A phenylalanine near the start of a helix is the landmark of this site, where a patch of greasy side chains lies among charged ones. The target is a response regulator receiver domain-containing protein from Alphaproteobacteria, and the binder is a helical miniprotein of 93 residues. Every structure and outcome here is computed, so the verdicts describe predicted interface quality and none has been checked by experiment.

Target sequence: MTRSAVLVVEDDFLIRMQAADMVEAAGFHSIEAGNADDAIAILETRDDIRVIFTDIQMPGSIDGLRLVHVVRHRWPPIAIIATSATDVTLHDLPAGGHFIAKPYSLADVGMHLRQVTADQ

Starting binder: MSEFERFLRGKPMSYAEFQRLVARLFLRRIRRKVRELRKNYSKEEVRELLDEDFEEAREFIRERAYELFEGVSPEEVEEFIEELERRAEKLLD

A model of the two together, with the target as the first chain:
Amino acid sequence: MTRSAVLVVEDDFLIRMQAADMVEAAGFHSIEAGNADDAIAILETRDDIRVIFTDIQMPGSIDGLRLVHVVRHRWPPIAIIATSATDVTLHDLPAGGHFIAKPYSLADVGMHLRQVTADQ
Amino acid sequence: MSEFERFLRGKPMSYAEFQRLVARLFLRRIRRKVRELRKNYSKEEVRELLDEDFEEAREFIRERAYELFEGVSPEEVEEFIEELERRAEKLLD
């Protein structure tokens, strides 16, 4: 049994619960945050987070992109999986970040989680 | 297409479908949290630790029910919240 945790960051209550459910079904422990500030607070208090799974596409918001860059800077070993809708281009994802287009399946989530955690 | 995918894409869904989707996901979240927290905390302590989860669900349901569905009454919304909370509270046992 792995002790690795995946931090799921998403502002929509239903989307966030579904993403966490998929992370758990893929065999990983999920921790939920509704915004970047809560995500950072969690990261500051835990040492078992190995992956950030975050939505970066929110109209008029840079919370997800800001979080990704903060995480890369402050916690470089943590793998980044970003999600977005298919009609938005990603300009600022840090090198080595993984991307999953919405809508995503359990198989997609599982594959990426296994890939990024195998590299650690 | 799952009920969740229909919700994400803005496809038509009934209030009953919305209720089932919300209940399914919320009760699964609570079940997972209870299973983990009860390893080290009493039932009463776990209930307190879940206060924010219950508040978040109430706020979401109240906001989205009226946004998404015409003709849903306040009484119907509150009845759903009460029943959802009752079901979630049984998971503490």
């Amino acid at each position: 049994m792995t002790r690795s945790a995946v931090l799921v960051v998403e502002d929509d209550f239903l989307i966030r619960m579904q993403a966490a459910d998929m992370v758990e079904a893929a065999g990983f422990h999920s921790i939920e945050a509704g915004n970047a500030d809560d995500a950072i607070a969690i990261l500051e208090t835990r040492d078992d987070i190995r992956v950030i799974f975050t939505d970066i596409q929110m109209p008029g918001s840079i919370d997800g992109l800001r979080l990704v860059h903060v995480v890369r800077h402050r916690w470089p070993p943590i793998a980044i999986i970003a999600t977005s809708a298919t009609d938005v281009t990603l300009h600022d994802l840090p090198a080595g970040g993984h991307f999953i287009a919405k809508p995503y399946s359990l198989a997609d989530v599982g594959m990426h989680l296994r890939q990024v955690t195998a590299d650690q | 297409m799952s009920e969740f995918e229909r919700f994400l894409r803005g496809k038509p869904m009934s209030y009953a479908e919305f209720q089932r989707l919300v209940a399914r996901l919320f009760l699964r979240r609570i079940r997972r949290k209870v299973r983990e927290l009860r390893k080290n905390y009493s039932k009463e302590e776990v209930r307190e630790l879940l206060d924010e989860d219950f508040e978040e669900a109430r706020e979401f349901i109240r906001e989205r029910a009226y946004e998404l569905f015409e003709g849903v009454s306040p009484e119907e919304v509150e009845e759903f919240i009460e029943e959802l909370e009752r079901r979630a509270e049984k998971l503490l046992d």

That phenylalanine is target F13, which shares its helix with L14, I15 and M17. The binder meets them with three helices: F4, F7 and L8 on the first, L21, V22, L25 and F26 on the second, and A57 and F60 on the third. Around this patch, binder arginines and a glutamate form salt bridges with target D12, R16, D21 and E32.

Each variant is built on the baseline, the best design so far, and compared with it. All substitutions are in the binder.

## Variant 1: E5K and R29I

E5K with R29I is computed to be unfavorable. Binder R29, on the second helix, lies against target M17 and forms a salt bridge with target E32, though it also sits near the like charge of target R16. Isoleucine keeps the M17 contact and removes that repulsion, but gives up the bridge, which may be the greater cost. Position 5, on the first helix, only grazes target P103 with either side chain.

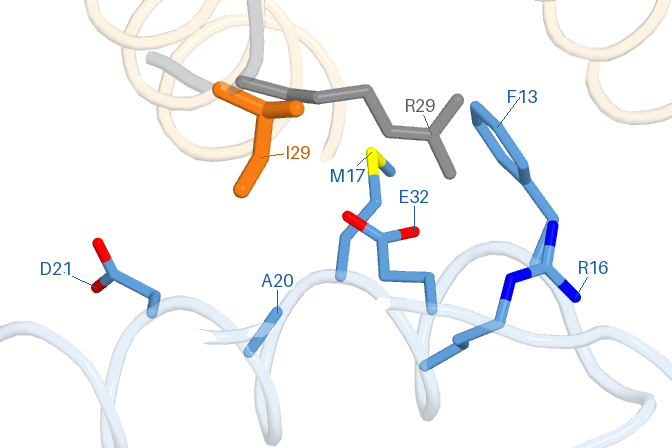
R29I beside target R16, M17 and E32, with the old side chain in gray, the new one in orange and target residues in blue. In every panel, a dashed line is a polar contact in that particular model; some don't hold up in repeat predictions, and the text doesn't count them.

## Variant 2: L25M and R28K

The pairing of L25M and R28K is also computed to be unfavorable. Both are conservative changes on the second helix. Methionine covers target L14, M17 and Q18 as leucine does, and lysine keeps the salt bridge to target D21. Nearby, however, binder R32 switches its bridge from target D21 to E24, and binder V22 leaves target L14. These shifts may matter, but the contacts offer no clear cause.

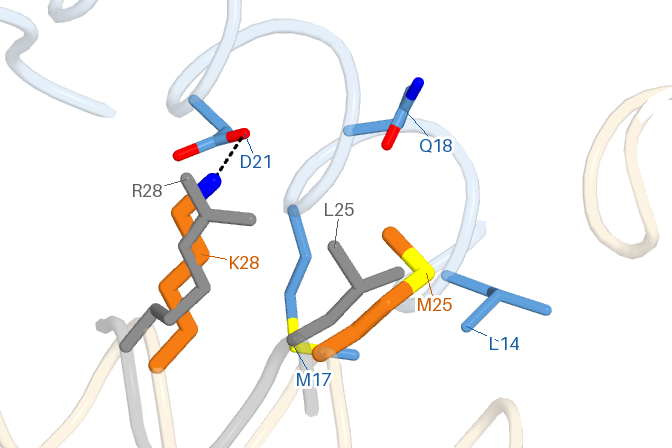
L25M and R28K with target L14, M17, Q18 and D21.

## Variant 3: F26I and F60Y

Together, F26I and F60Y are computed to be unfavorable. Both binder phenylalanines flank target F13. The smaller isoleucine still reaches target F13 and M17, while tyrosine keeps F13 and L14 and adds a hydrogen bond to target D12. The first helix gains contacts, but binder L25 loses target M17 and binder R32 loses target E24. Disturbed packing on the second helix may outweigh the new bond.

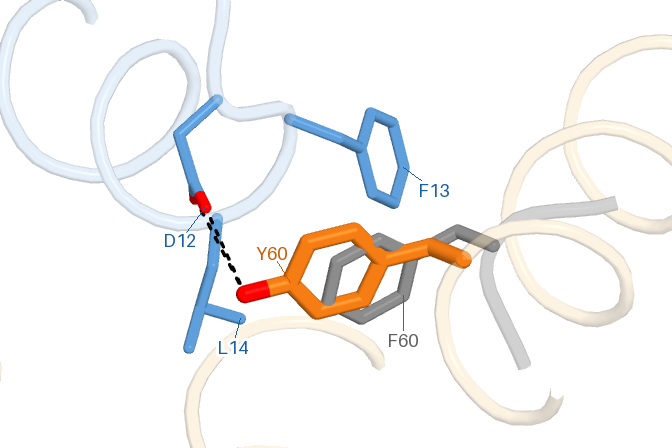
F60Y next to target D12, F13 and L14.

## Variant 4: L21I and R32W

L21I plus R32W is computed to be strongly unfavorable. Isoleucine touches target L14 just as leucine does. Further along the second helix, binder R32 forms a salt bridge with target D21 and rests against target E24, whereas tryptophan finds no lasting contact. A bulky neutral ring is a poor match for this acidic edge, making R32W the likelier cause.

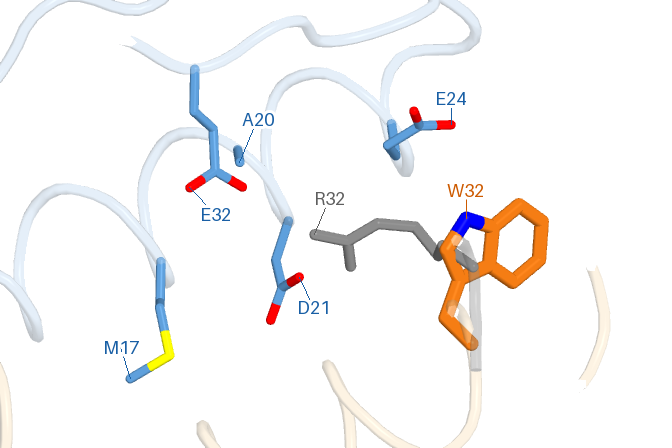
R32W near target D21 and E24.

## Variant 5: F4T and E56W

The combination of F4T and E56W is computed to be highly unfavorable. In the baseline, binder F4 lies over target I15 and Q18, while binder E56, on the third helix, touches target F13 and pairs with target R16. The variant has no reliable predicted placement on the target, so its contacts cannot be read. Losing either the ring or the charge could be responsible.

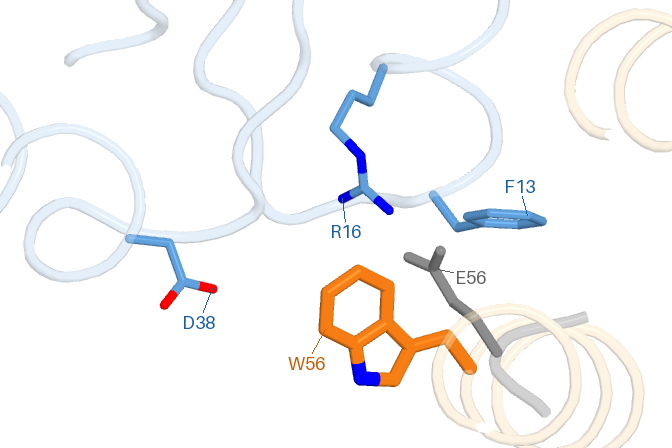
E56W with target F13 and R16.

## Variant 6: L21R and E56W

With L21R and E56W, the result is computed to be strongly unfavorable. Again the model cannot place the binder with confidence. The shared E56W is a natural suspect, since tryptophan cannot form a salt bridge with target R16. But L21R also puts a charge where leucine meets hydrophobic target L14, so the blame stays uncertain.

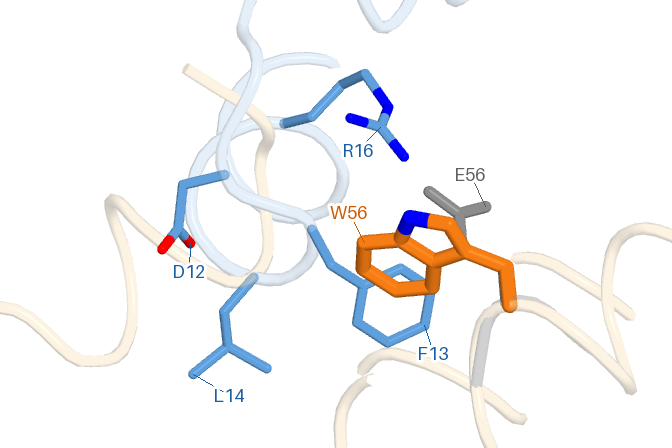
E56W near target F13 and R16, with the variant laid onto the earlier design's pose.

## Variant 7: F7Y and R29K

F7Y with R29K is computed to be favorable, and both substitutions enter the baseline. Binder F7 touches only target L14. Tyrosine keeps that contact, extends to target I15 and D12, and forms a hydrogen bond with D12. A ring with a polar tip suits this boundary between greasy and acidic surface.

Lysine at 29 reproduces the arginine's contacts, including the bridge to target E32 and the closeness to target R16. The visible gain is therefore at position 7, although neither change is tested alone.

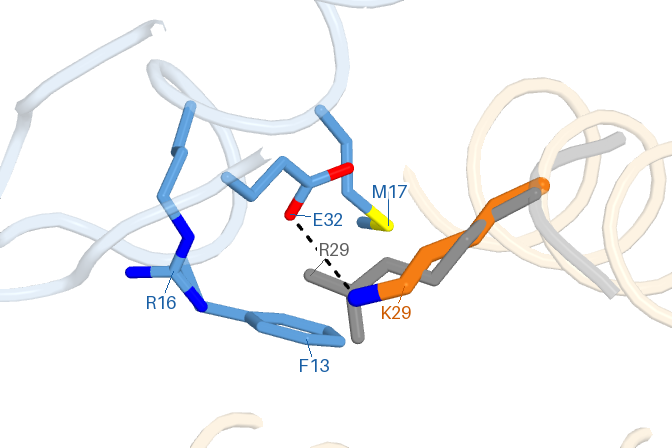
R29K among target F13, R16, M17 and E32.

## Variant 8: E5D and R64K

E5D and R64K are computed to be neutral as a pair, so the baseline stands. Binder E5 now rests on target P103, and aspartate does the same. On the third helix, lysine at 64 only brushes target D12, losing the arginine's salt bridge. That bridge seems dispensable here, perhaps because binder Y7 also engages D12.

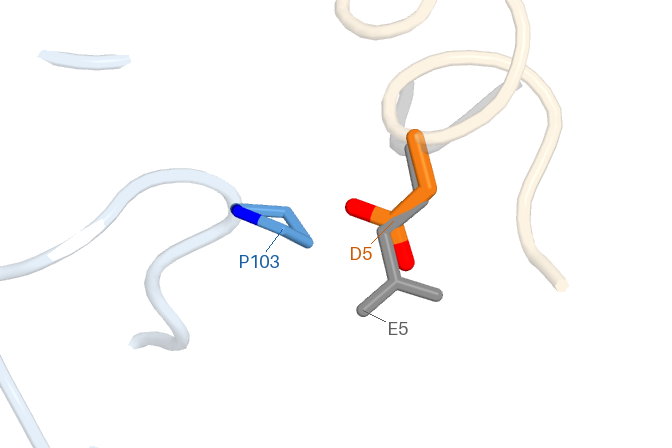
E5D beside target P103.

## Variant 9: R28Q and A57I

Introducing R28Q and A57I is computed to be unfavorable. Glutamine has no charge to offer target D21, and the salt bridge from position 28 fades to a glancing touch. Isoleucine at 57 meets target F13 as alanine does. The lost bridge is the more obvious explanation, though a beta-branched residue may also sit less comfortably in the third helix.

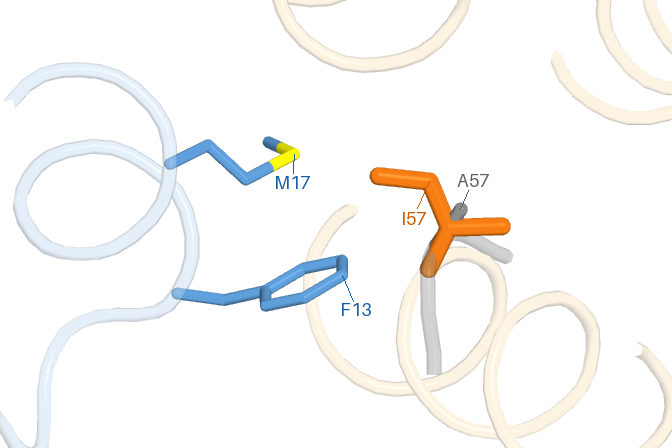
A57I with target F13 and M17.

## Variant 10: L25K and R32N

For L25K with R32N, the change is computed to be unfavorable. Lysine retains the leucine's contacts with target L14, M17 and Q18, and adds a hydrogen bond to Q18 and a salt bridge to target D21. The short, neutral asparagine at 32 loses hold of target D21 and E24. The new bridge apparently does not make up for that loss, and a charge beside the greasy patch may carry its own cost.

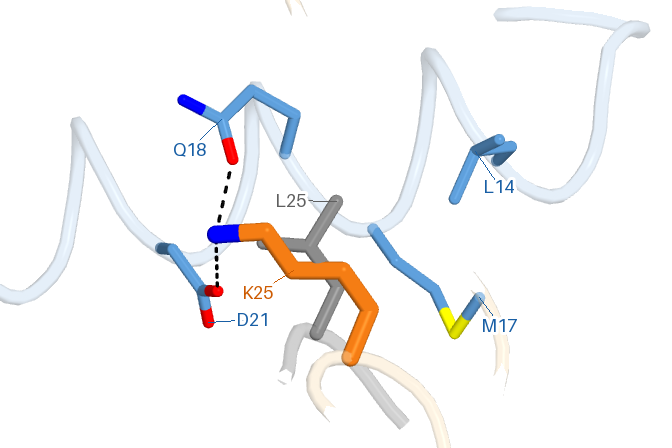
L25K against target L14, M17, Q18 and D21.

## Variant 11: L8Q and E44G

L8Q plus E44G is computed to make little difference, and neither is kept. In the baseline, binder L8 spans target I15 and the loop residues K102 and P103. Glutamine keeps I15 and P103 but lets go of K102, while binder F4 picks up target M22. This rim seems to tolerate a polar side chain. Position 44, on the third helix, has no stable target contact either way.

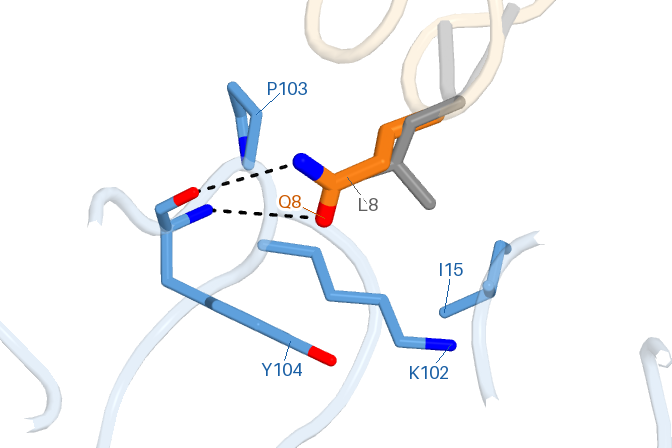
L8Q near target I15, K102, P103 and Y104.

## Variant 12: K29Y and A57F

The effect of K29Y and A57F is computed to be neutral, leaving the baseline unchanged. Tyrosine at 29 trades the salt bridge with target E32 for a hydrogen bond, keeps target M17, reaches target D21 and removes the like charge near target R16. A polar link to E32 may thus be enough. Phenylalanine at 57 still meets target F13, suggesting room for something much larger than alanine.

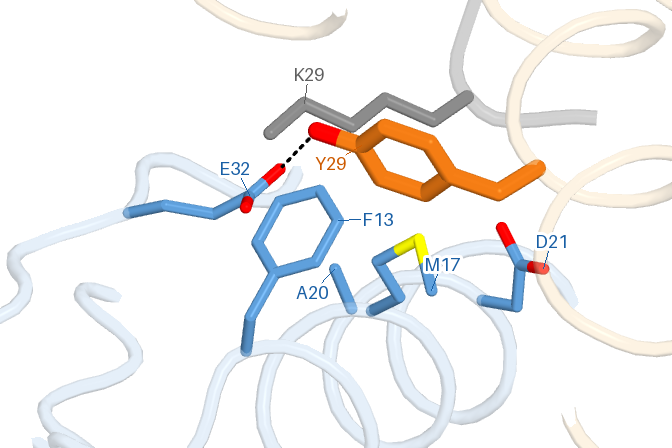
K29Y with target M17, D21 and E32.

## Variant 13: R24T and K29I

R24T together with K29I is computed to be very unfavorable. Binder R24, on the second helix, only skims target Q18, and threonine loses even that. Isoleucine at 29 again keeps target M17 while abandoning target E32. Arginine, lysine and tyrosine can all bond to that glutamate and isoleucine cannot, which fits both setbacks involving it. The contacts do not explain why this one is larger.

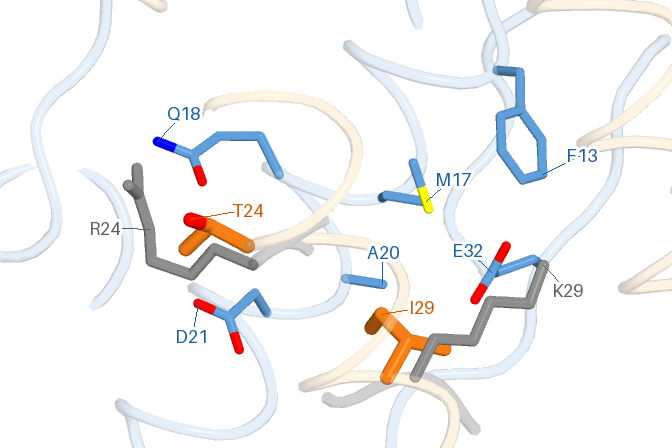
K29I and R24T near target M17, Q18 and E32.

## Variant 14: R32E and R64H

The variant carrying R32E and R64H is computed to be strongly unfavorable. Glutamate at 32 brings a negative charge toward acidic target D21 and E24 and makes no persistent contact. Histidine at 64 gives up the bridge to target D12. Since that bridge is lost with little effect in variant 8, the charge reversal is the more probable cause.

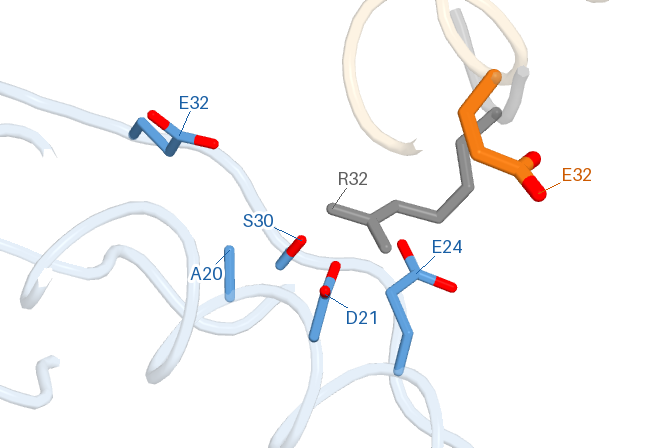
R32E near target D21, E24 and E32.

## Variant 15: E5L and L25Y

E5L and L25Y are computed to leave things about level, and are not carried forward. Leucine at 5 rests on target P103 as glutamate does. Tyrosine at 25 preserves the contacts with target L14, M17 and Q18 and extends to D21. The site appears to accept a ring here without rewarding the extra reach.

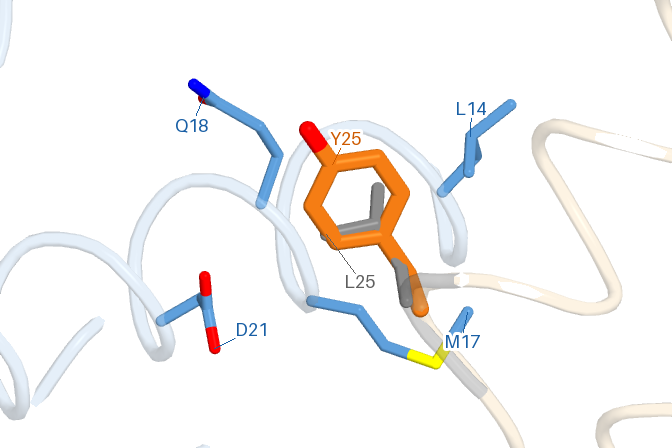
L25Y alongside target L14, M17, Q18 and D21.

## Variant 16: R32Y and E56Q

Combining R32Y with E56Q is computed to be highly unfavorable. Tyrosine at 32 loses the bridge to target D21 and makes only faint contact with target R3 and E24. Glutamine at 56 stays against target F13, but its link to target R16 becomes a hydrogen bond instead of a salt bridge. Charge pairing disappears at both positions, and either loss could contribute.

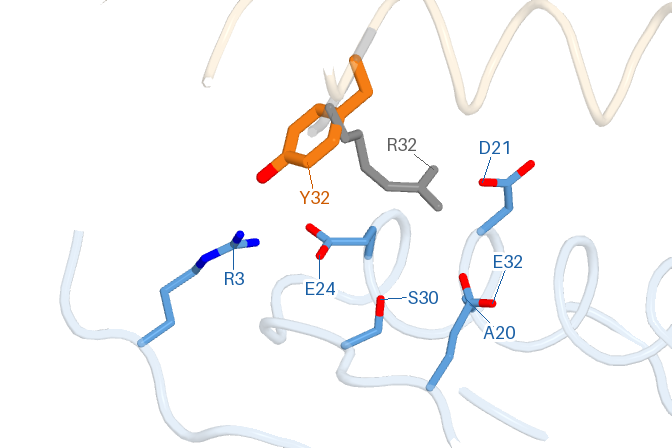
R32Y near target R3, D21 and E24.

## Variant 17: L8M and A57L

L8M with A57L is computed to be favorable, and the pair joins the baseline. The longer, flexible methionine keeps target I15, K102 and P103 and also reaches Y104. Binder F4 gains target M22 and Y104 as well. Leucine at 57 offers target F13 more hydrophobic surface than alanine, without isoleucine's beta branch. Better filling at either spot could explain the gain, although the still larger phenylalanine at 57 brings no net benefit in variant 12.

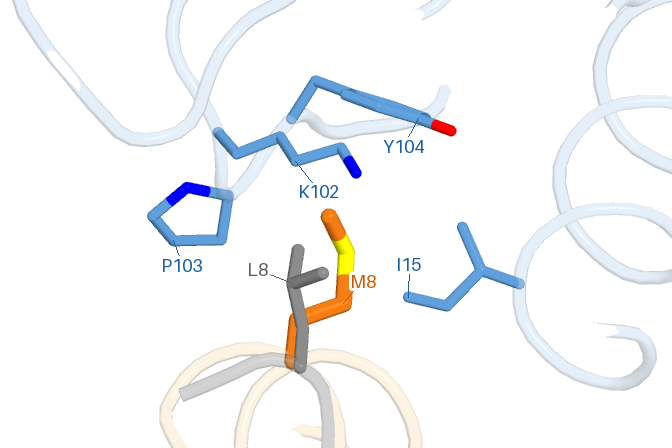
L8M with target I15, K102, P103 and Y104.

## Variant 18: S2T and I61V

S2T and I61V are computed to be neutral, so the baseline stays. Position 2 lies in the binder's opening loop and position 61 in its third helix. Neither holds a contact with the target before or after, consistent with the lack of effect.

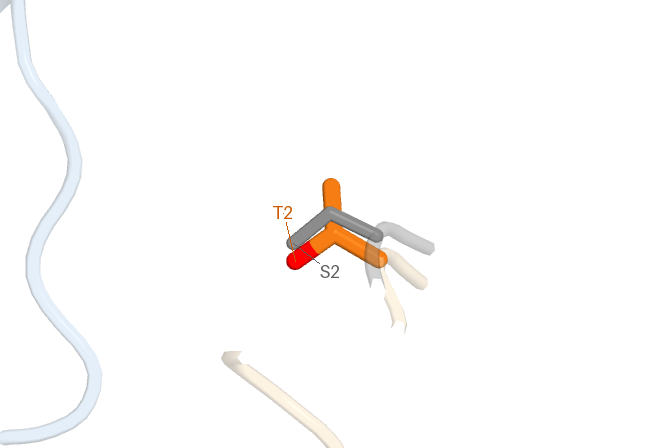
S2T, with no target residue close enough to be drawn.

## What the predictions favor

The best design overall is variant 17, carrying F7Y, L8M, R29K and A57L. It is computed to be favorable relative to the start, with a confidently predicted interface.

Final binder: MSEFERYMRGKPMSYAEFQRLVARLFLRKIRRKVRELRKNYSKEEVRELLDEDFEELREFIRERAYELFEGVSPEEVEEFIEELERRAEKLLD

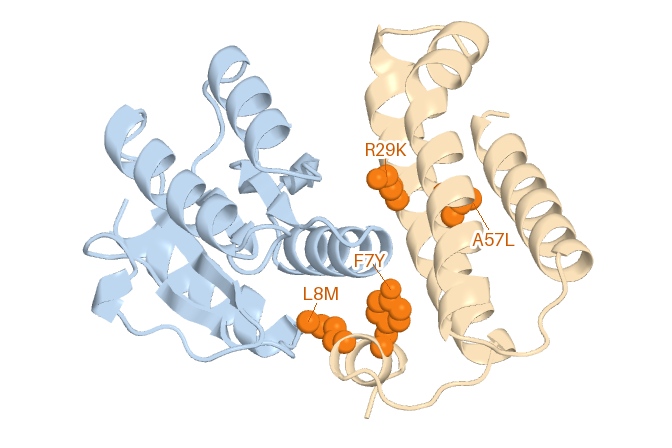
The final complex, with the target in pale blue, the binder in pale orange and side chains that differ from the start as orange spheres.

The predictions favor hydrophobic cover for the target's central patch: binder F26, L57 and F60 around target F13, L21 and L25 against target L14, and F4 and M8 over target I15 and toward Y104. Where that patch meets target D12, they favor tyrosine at binder position 7, supplying both a ring and a hydrogen bond.

Around the patch, they favor complementary charges: arginines at binder 28 and 32 for target D21, and glutamate at 56 for target R16. Position 29 appears to need a long side chain that can lie on target M17 and bond to target E32. Position 5 and the salt bridge from 64 look more forgiving.

Because substitutions come in pairs, each preference is an inference. Still, every variant that replaces binder R28, R32 or E56, or puts isoleucine at 29, is computed to be unfavorable. The predictions argue most consistently against removing these polar partners, even when the replacement is bulkier or new contacts appear elsewhere.